The starting design is a 68-residue minibinder that sits with a strand paired to its target, an NADP-dependent oxidoreductase domain-containing protein from Verticillium dahliae.

Target sequence: MPTIESVTLLNGEMMPKLGFGVYLSPPEVLERLHAEGKAKSIGVSNFGIQHIEGLKRTAKVWPPHVNQIELHPWLQQKEIVSYCNNHGITVQAYCPLARGQRFDDVTLQRVAEKHDVAPSQILIKYSLQKGWVPLPKSDNPARIEANFNVQFTLDNDDMIGLDGLDQGRAGALVQAVDN

Starting design: EEEVELTPAEAMATLREGRMRVVATPEGARVYDDATDELITVVQNVQRTADGDYIVFLPNPDLPLEAN

Computed backbone of the complex, before any changes:
Amino acid sequence: MPTIESVTLLNGEMMPKLGFGVYLSPPEVLERLHAEGKAKSIGVSNFGIQHIEGLKRTAKVWPPHVNQIELHPWLQQKEIVSYCNNHGITVQAYCPLARGQRFDDVTLQRVAEKHDVAPSQILIKYSLQKGWVPLPKSDNPARIEANFNVQFTLDNDDMIGLDGLDQGRAGALVQAVDN
Amino acid sequence: EEEVELTPAEAMATLREGRMRVVATPEGARVYDDATDELITVVQNVQRTADGDYIVFLPNPDLPLEAN
């Protein structure tokens, strides 16, 4: 069984590199959080550069520890990712599987065949190798767990091919941030 | 308790590292100042750290809640 690795946030807190069922807003998720607890870390969702810079004037804790944005090979959002990396902000990738809508992509299929794995496993590994924390949406917990079985490594040619899929804002399934 | 809607800048100005307490309700995760017991904000997105504490996520106020 592979060990689940963690990333260290700017405040020293440890966050798992692979999330499972984390992005759930339904009442059943809130019921599982029934007990009280401390919040030691601050994240933001869909913040661009100017949104994060705007917090600087008044925030007690700056920068935010995490920024959740849409990321996959077809929307790589290089400007905000570079900004977050330069400021130590952990980037979480939502829709890392592009909602399954791009599994027929020729490049993705070729890489999946090369490694003898599912396209979804390629996409999770791609996020991890880009330094992002992938947050696949829960549609079947067992399938999500299988998608996290990513013991292979994408080589340089694989990464060049997948990096070449970027479509900028046009690749967004939900949205790119505004910088 | 009444819902409180703060901008991200207002929430960040109020939040103090290690002083926030999260209470789950059917309507959202309520974030309190642990020292004063005052409600700071209500968020729809929280995650747990490896130590079992929480990360509170502030939505982008320029986007609809569904997009956050």
């Amino acid at each position: 069984m592979p060990t689940i690795e963690s990333v260290t946030l700017l405040n020293g807190e440890m966050m798992p590199k692979l999330g499972f069922g984390v992005y759930l807003s339904p009442p059943e998720v809130l019921e599982r959080l029934h007990a009280e607890g401390k919040a030691k870390s601050i994240g933001v969702s869909n913040f661009g550069i100017q949104h994060i810079e705007g917090l600087k004037r008044t925030a007690k804790v700056w920068p935010p520890h995490v920024n959740q944005i849409e990321l996959h090979p077809w929307l790589q959002q290089k400007e905000i990712v570079s900004y977050c990396n330069n400021h130590g902000i952990t980037v979480q990738a939502y829709c890392p599987l592009a909602r399954g809508q791009r599994f027929d992509d020729v490049t993705l299929q070729r890489v999946a065949e090369k490694h003898d794995v599912a396209p979804s496993q390629i996409l999770i590994k791609y996020s991890l190798q880009k330094g992002w924390v992938p947050l696949p949406k829960s549609d079947n917990p067992a399938r999500i767990e299988a998608n996290f079985n990513v013991q292979f490594t994408l080589d340089n040619d694989d990464m060049i091919g997948l990096d070449g899929l970027d479509q900028g804002r046009a690749g967004a399934l939900v949205q790119a941030v505004d910088n | 308790e009444e819902e409180v809607e703060l901008t991200p800048a207002e929430a960040m100005a109020t939040l103090r590292e290690g002083r926030m307490r999260v209470v789950a309700t059917p309507e959202g995760a309520r974030v309190y100042d642990d020292a004063t017991d005052e409600l700071i904000t209500v968020v729809q997105n929280v995650q747990r750290t490896a130590d079992g504490d929480y990360i509170v996520f502030l939505p982008n106020p320029d986007l609809p809640l569904e997009a956050n």

All structures are computed, and every effect on binding is judged from a predicted interface rather than measured. The binder's fifth strand makes backbone hydrogen bonds through Y54, V56 and L58 to the target stretch from K38 to S45. Its first strand bonds to target G37 and A39, its helix rests M12 against target I42, L55 and A59, and its tail runs past target N46, F47 and H51. Each new design is made from the running best, initially this one, and compared with it.

The swap F57N, in the fifth strand, is predicted to impair binding. Phenylalanine covers target G43, V44, V66 and Q68, whereas asparagine reaches only G43. A small polar side chain probably cannot replace the ring on this largely nonpolar patch.

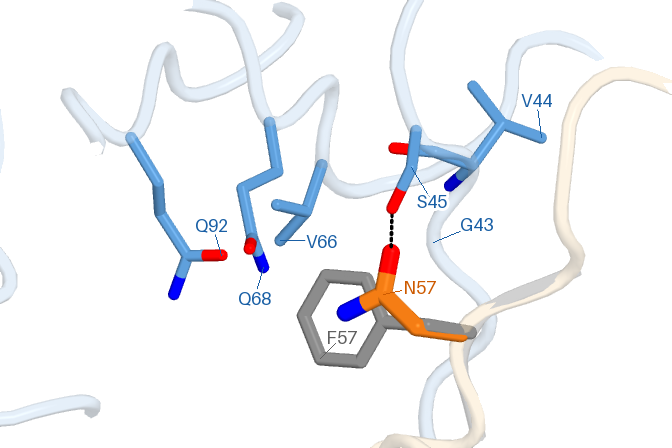
Binder swap F57N, with the old side chain gray, the new one orange, and target residues including G43, V44, V66 and Q68 blue. Only one of the repeated predictions is pictured each time, with dashes for its possible hydrogen bonds; some don't hold up in repeat predictions, and the text doesn't count them.

With M12K in the helix and I55S in the fifth strand, predicted affinity falls sharply. Binder M12 lies against target I42, L55 and A59, and binder I55 against target M15 and S41, but the new design cannot be placed reliably. Charge at the first site or lost hydrophobic bulk at the second could be responsible.

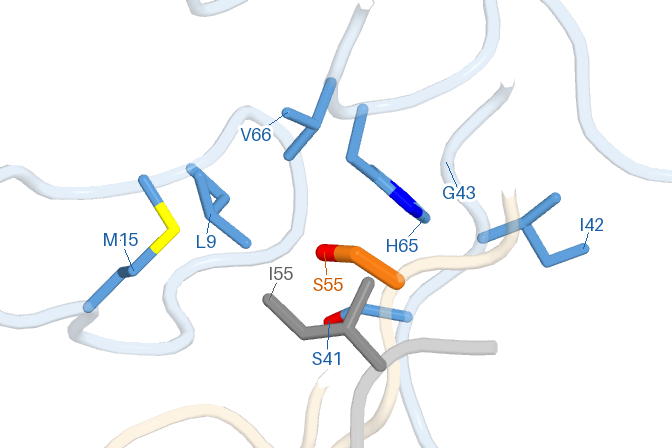
I55S near target L9, M15 and S41, with the variant laid onto the earlier design's pose.

A design combining A13G and L58K is predicted to bind far worse. Binder A13 originally touches target T58, and binder L58 pairs its backbone with target G43 and S45; after the swaps, no dependable arrangement emerges. Glycine may loosen the helix, and lysine may bring charge into the strand pairing, but their effects cannot be separated.

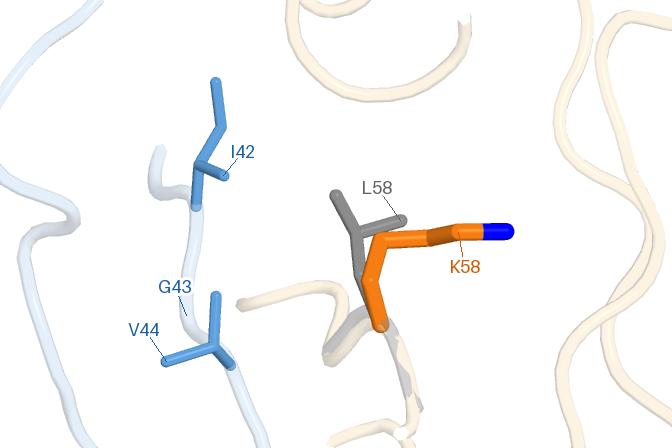
L58K beside target I42, G43 and V44.

A24W, in the first strand, leaves predicted binding essentially unchanged. Alanine only grazes target L30 and H34, while tryptophan lies against L30 and A35 and gains a backbone hydrogen bond to A35. The added contacts do not explain the flat outcome, and the swap is not kept.

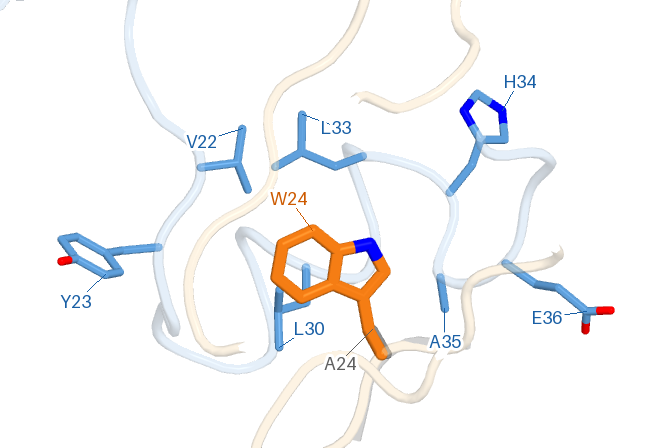
A24W among target L30, L33, H34 and A35.

In the tail, L63V gives a design predicted to bind about as well as the running best. Valine meets target N46 and Q175 as leucine does, so the shorter side chain appears sufficient. Nearby, binder N60 gains a hydrogen bond to target H51, and binder P61 loses contact with target F47. Leucine stays.

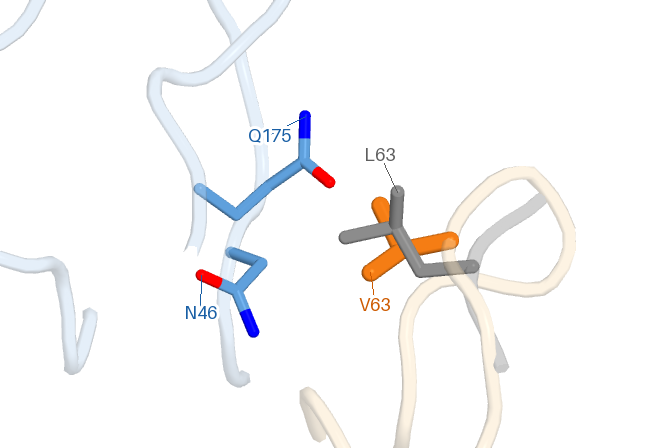
L63V next to target N46 and Q175.

Predicted affinity holds roughly steady with V46W, in the fourth strand. Valine makes only glancing contact with target V22, and tryptophan finds no lasting partner, suggesting that this side chain contributes little. Binder V56 picks up target A39 while binder F57 lets go of target V44. The swap is set aside.

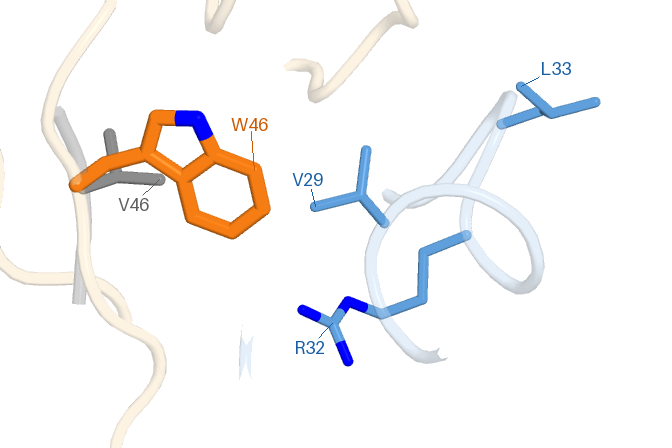
V46W with target V29, R32 and L33.

When the tail receives A67G, the modelled interaction gets weaker. The alanine backbone hydrogen-bonds to target N46 and Q175, whereas glycine merely brushes N46, Y94 and V174. Binder N68 also loses its bond to target N46, although binder L58 and N60 gain contacts. Glycine's flexibility may leave the chain end less settled.

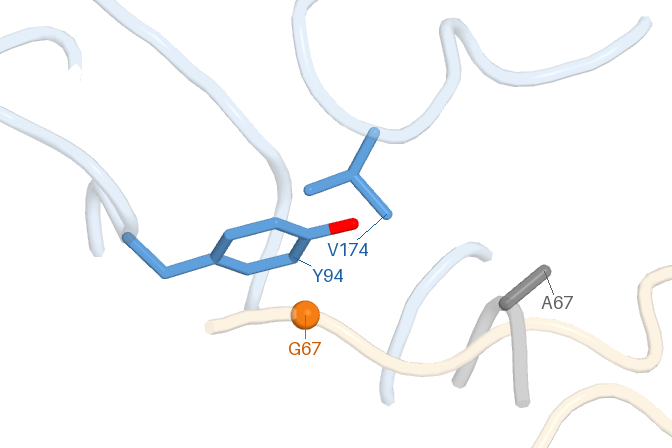
A67G near target Y94 and V174, with the old binder laid onto the new pose.

Together, V56N and P61M greatly reduce predicted binding. Binder V56 makes backbone bonds to target S41 and G43, and binder P61 leans on target F47; where the altered binder sits is uncertain. Asparagine suits strands less well than valine, and methionine lacks proline's rigidity, so either swap could disturb the binder's shape.

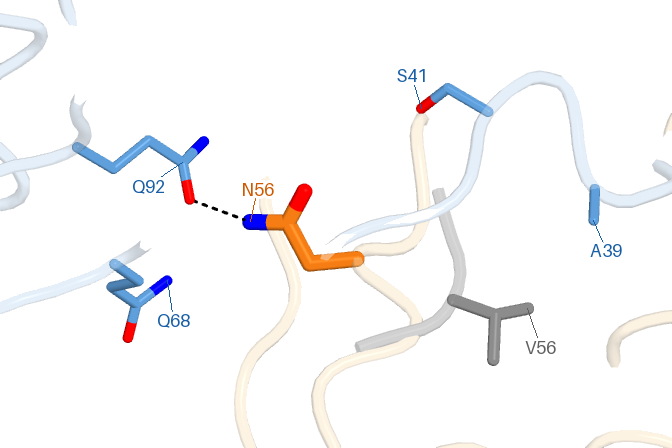
V56N with target A39, S41, Q68 and Q92.

The tail swaps N60S and A67K yield a design predicted to bind worse. Serine preserves the hydrogen bonds to target S45 and N46 but no longer reaches H51. Lysine loses alanine's bonds to target N46 and Q175, and binder N68 again loses its bond to target N46, despite some new packing elsewhere. The resemblance to A67G suggests an unsettled chain end, though N60S may contribute.

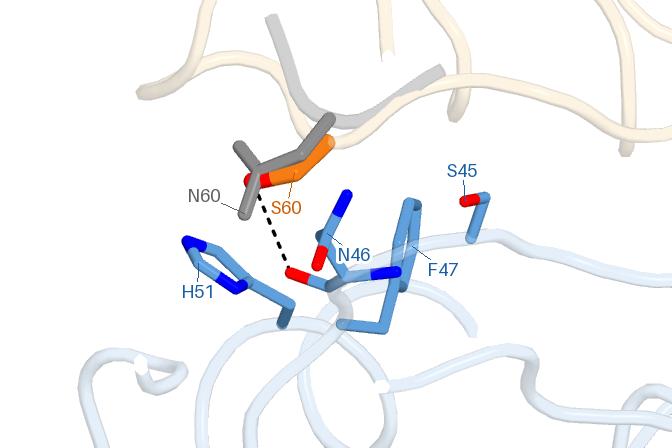
N60S beside target S45, N46, F47 and H51.

With D53L and I55K in the fifth strand, the modelled interaction gets much weaker. Binder D53 lies near the like-charged target E13 but forms a salt bridge with target K40, and binder I55 contacts target M15 and S41. The new design has no trustworthy placement. Removing the salt bridge and putting charge beside a methionine are both plausible causes.

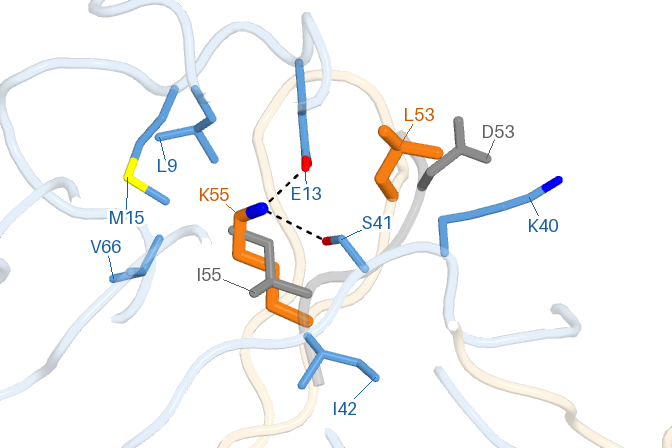
D53L and I55K among target L9, E13, M15 and K40.

Predicted affinity falls when R21H and V22A enter the first strand. Arginine's salt bridge with target E36 gives way to a faint histidine contact with target K38. Alanine retains neither valine's backbone bond to target G37 nor its packing against A39, and binder Y54 loses its packing against target K38. Either shorter side chain may loosen this strand's hold, and the starting design remains the running best.

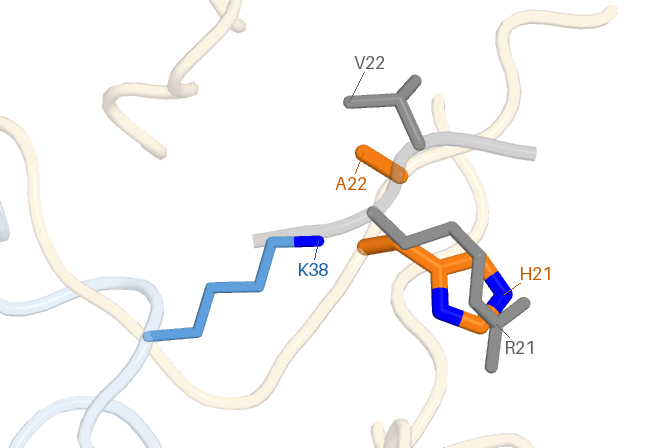
R21H and V22A near target K38, with the old binder laid onto the new pose.

M12Y, in the helix, is predicted to improve binding. Tyrosine keeps methionine's contacts with target I42, L55 and A59 and extends to V44, V61 and P64. A hydrogen bond to the backbone of target V61 replaces the backbone bond to target K60. The ring probably fills this hydrophobic pocket more completely while offering a polar group to the main chain. This design becomes the running best.

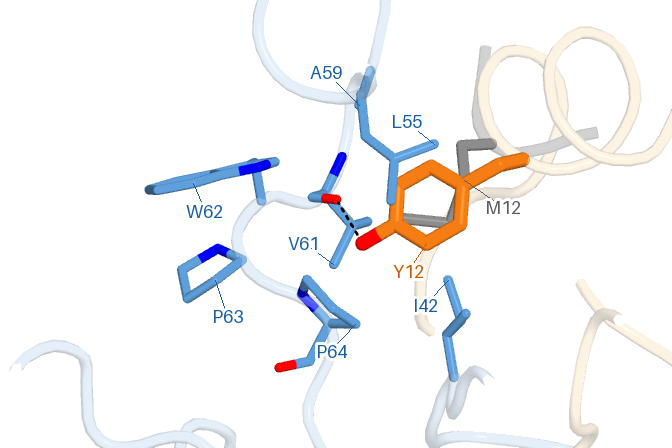
M12Y among target I42, L55, A59, V61 and P64.

Adding Y54W in the fifth strand makes little difference to predicted binding. Both aromatic residues lie along target G37, K38 and A39 and make backbone bonds to K38 and K40, so the larger ring seems to offer nothing extra. Binder A67 loses its bond to target Q175. Tyrosine is retained.

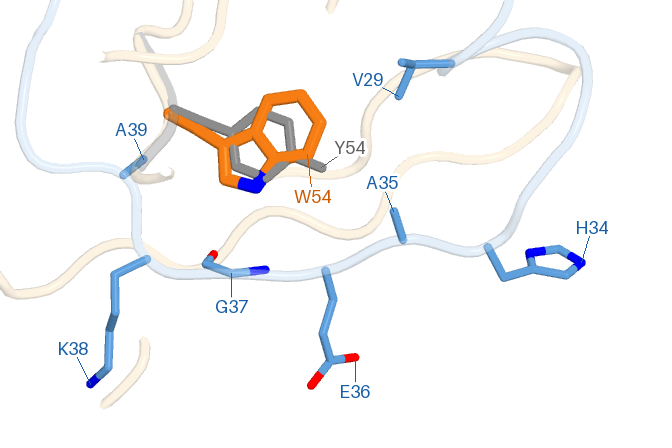
Y54W alongside target G37, K38 and A39.

With N45Q in the fourth strand and A50L in the following loop, predicted affinity rises. Glutamine keeps asparagine's hydrogen bond to target Q68 and adds packing against V22 and Y23. Leucine keeps alanine's backbone bond and contact with target M14 and spreads onto M15 and P16. Both seem to benefit from longer reach, though neither can be credited alone. They join M12Y in the running best.

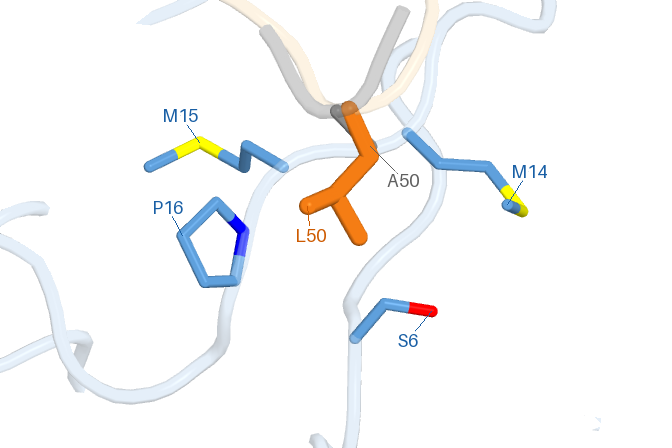
A50L beside target S6, M14, M15 and P16.

G28I in the second strand, paired with F57Y in the fifth, is predicted to impair binding severely. Glycine skims target L30, while isoleucine has no persistent contact. Binder F57 now touches target G43, V44, V66 and Q92; tyrosine loses V44 and hydrogen-bonds to Q92. These and other small contact shifts hardly explain so large a drop. The hydroxyl may be costly to bury, or isoleucine may strain a backbone suited to glycine. Neither swap is kept.

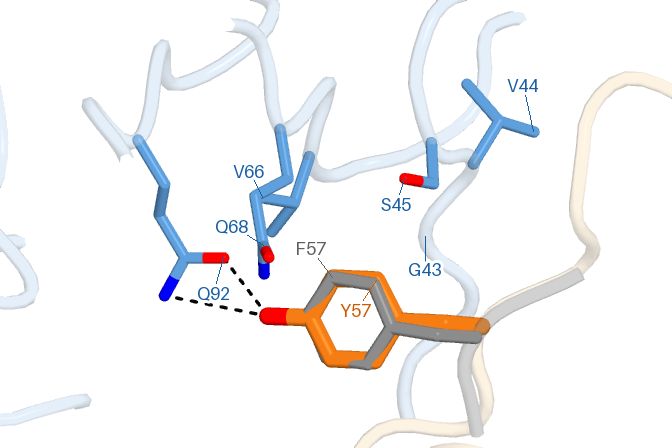
F57Y with target G43, V44, V66 and Q92.

The best design overall carries M12Y, N45Q and A50L, and is predicted to bind better than the starting design.

Final design: EEEVELTPAEAYATLREGRMRVVATPEGARVYDDATDELITVVQQVQRTLDGDYIVFLPNPDLPLEAN

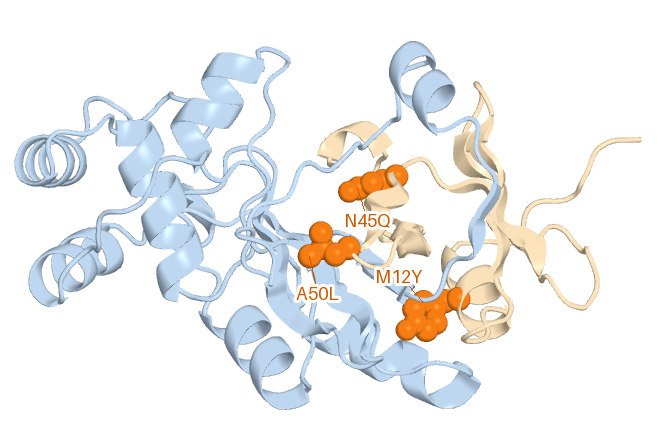
The whole final complex, with the target pale blue, the binder pale orange, and the side chains changed by M12Y, N45Q and A50L as orange spheres.

The predictions favor a binder that pairs its backbone with the target from K38 to S45 and supports that pairing with hydrophobic side chains: an aromatic at binder position 54, followed by I55, V56, F57 and L58. They favor tyrosine at binder position 12, in the pocket around target I42, L55 and V61, and, as a pair, glutamine at binder position 45 and leucine at 50. The best design also keeps binder V22 and the salt bridges from binder R21 to target E36 and from binder D53 to target K40. Support for these residues, as for binder I55, V56 and L58, comes only from combined swaps.

Extra bulk at binder positions 24, 46 and 54 brings no predicted gain. The predictions argue against a small polar residue at binder position 57 and against glycine in place of alanine at 67. With less certainty about the individual swaps, they also argue against lysine at binder position 12 or 67, and against charged or polar replacements along the hydrophobic stretch of the pairing strand.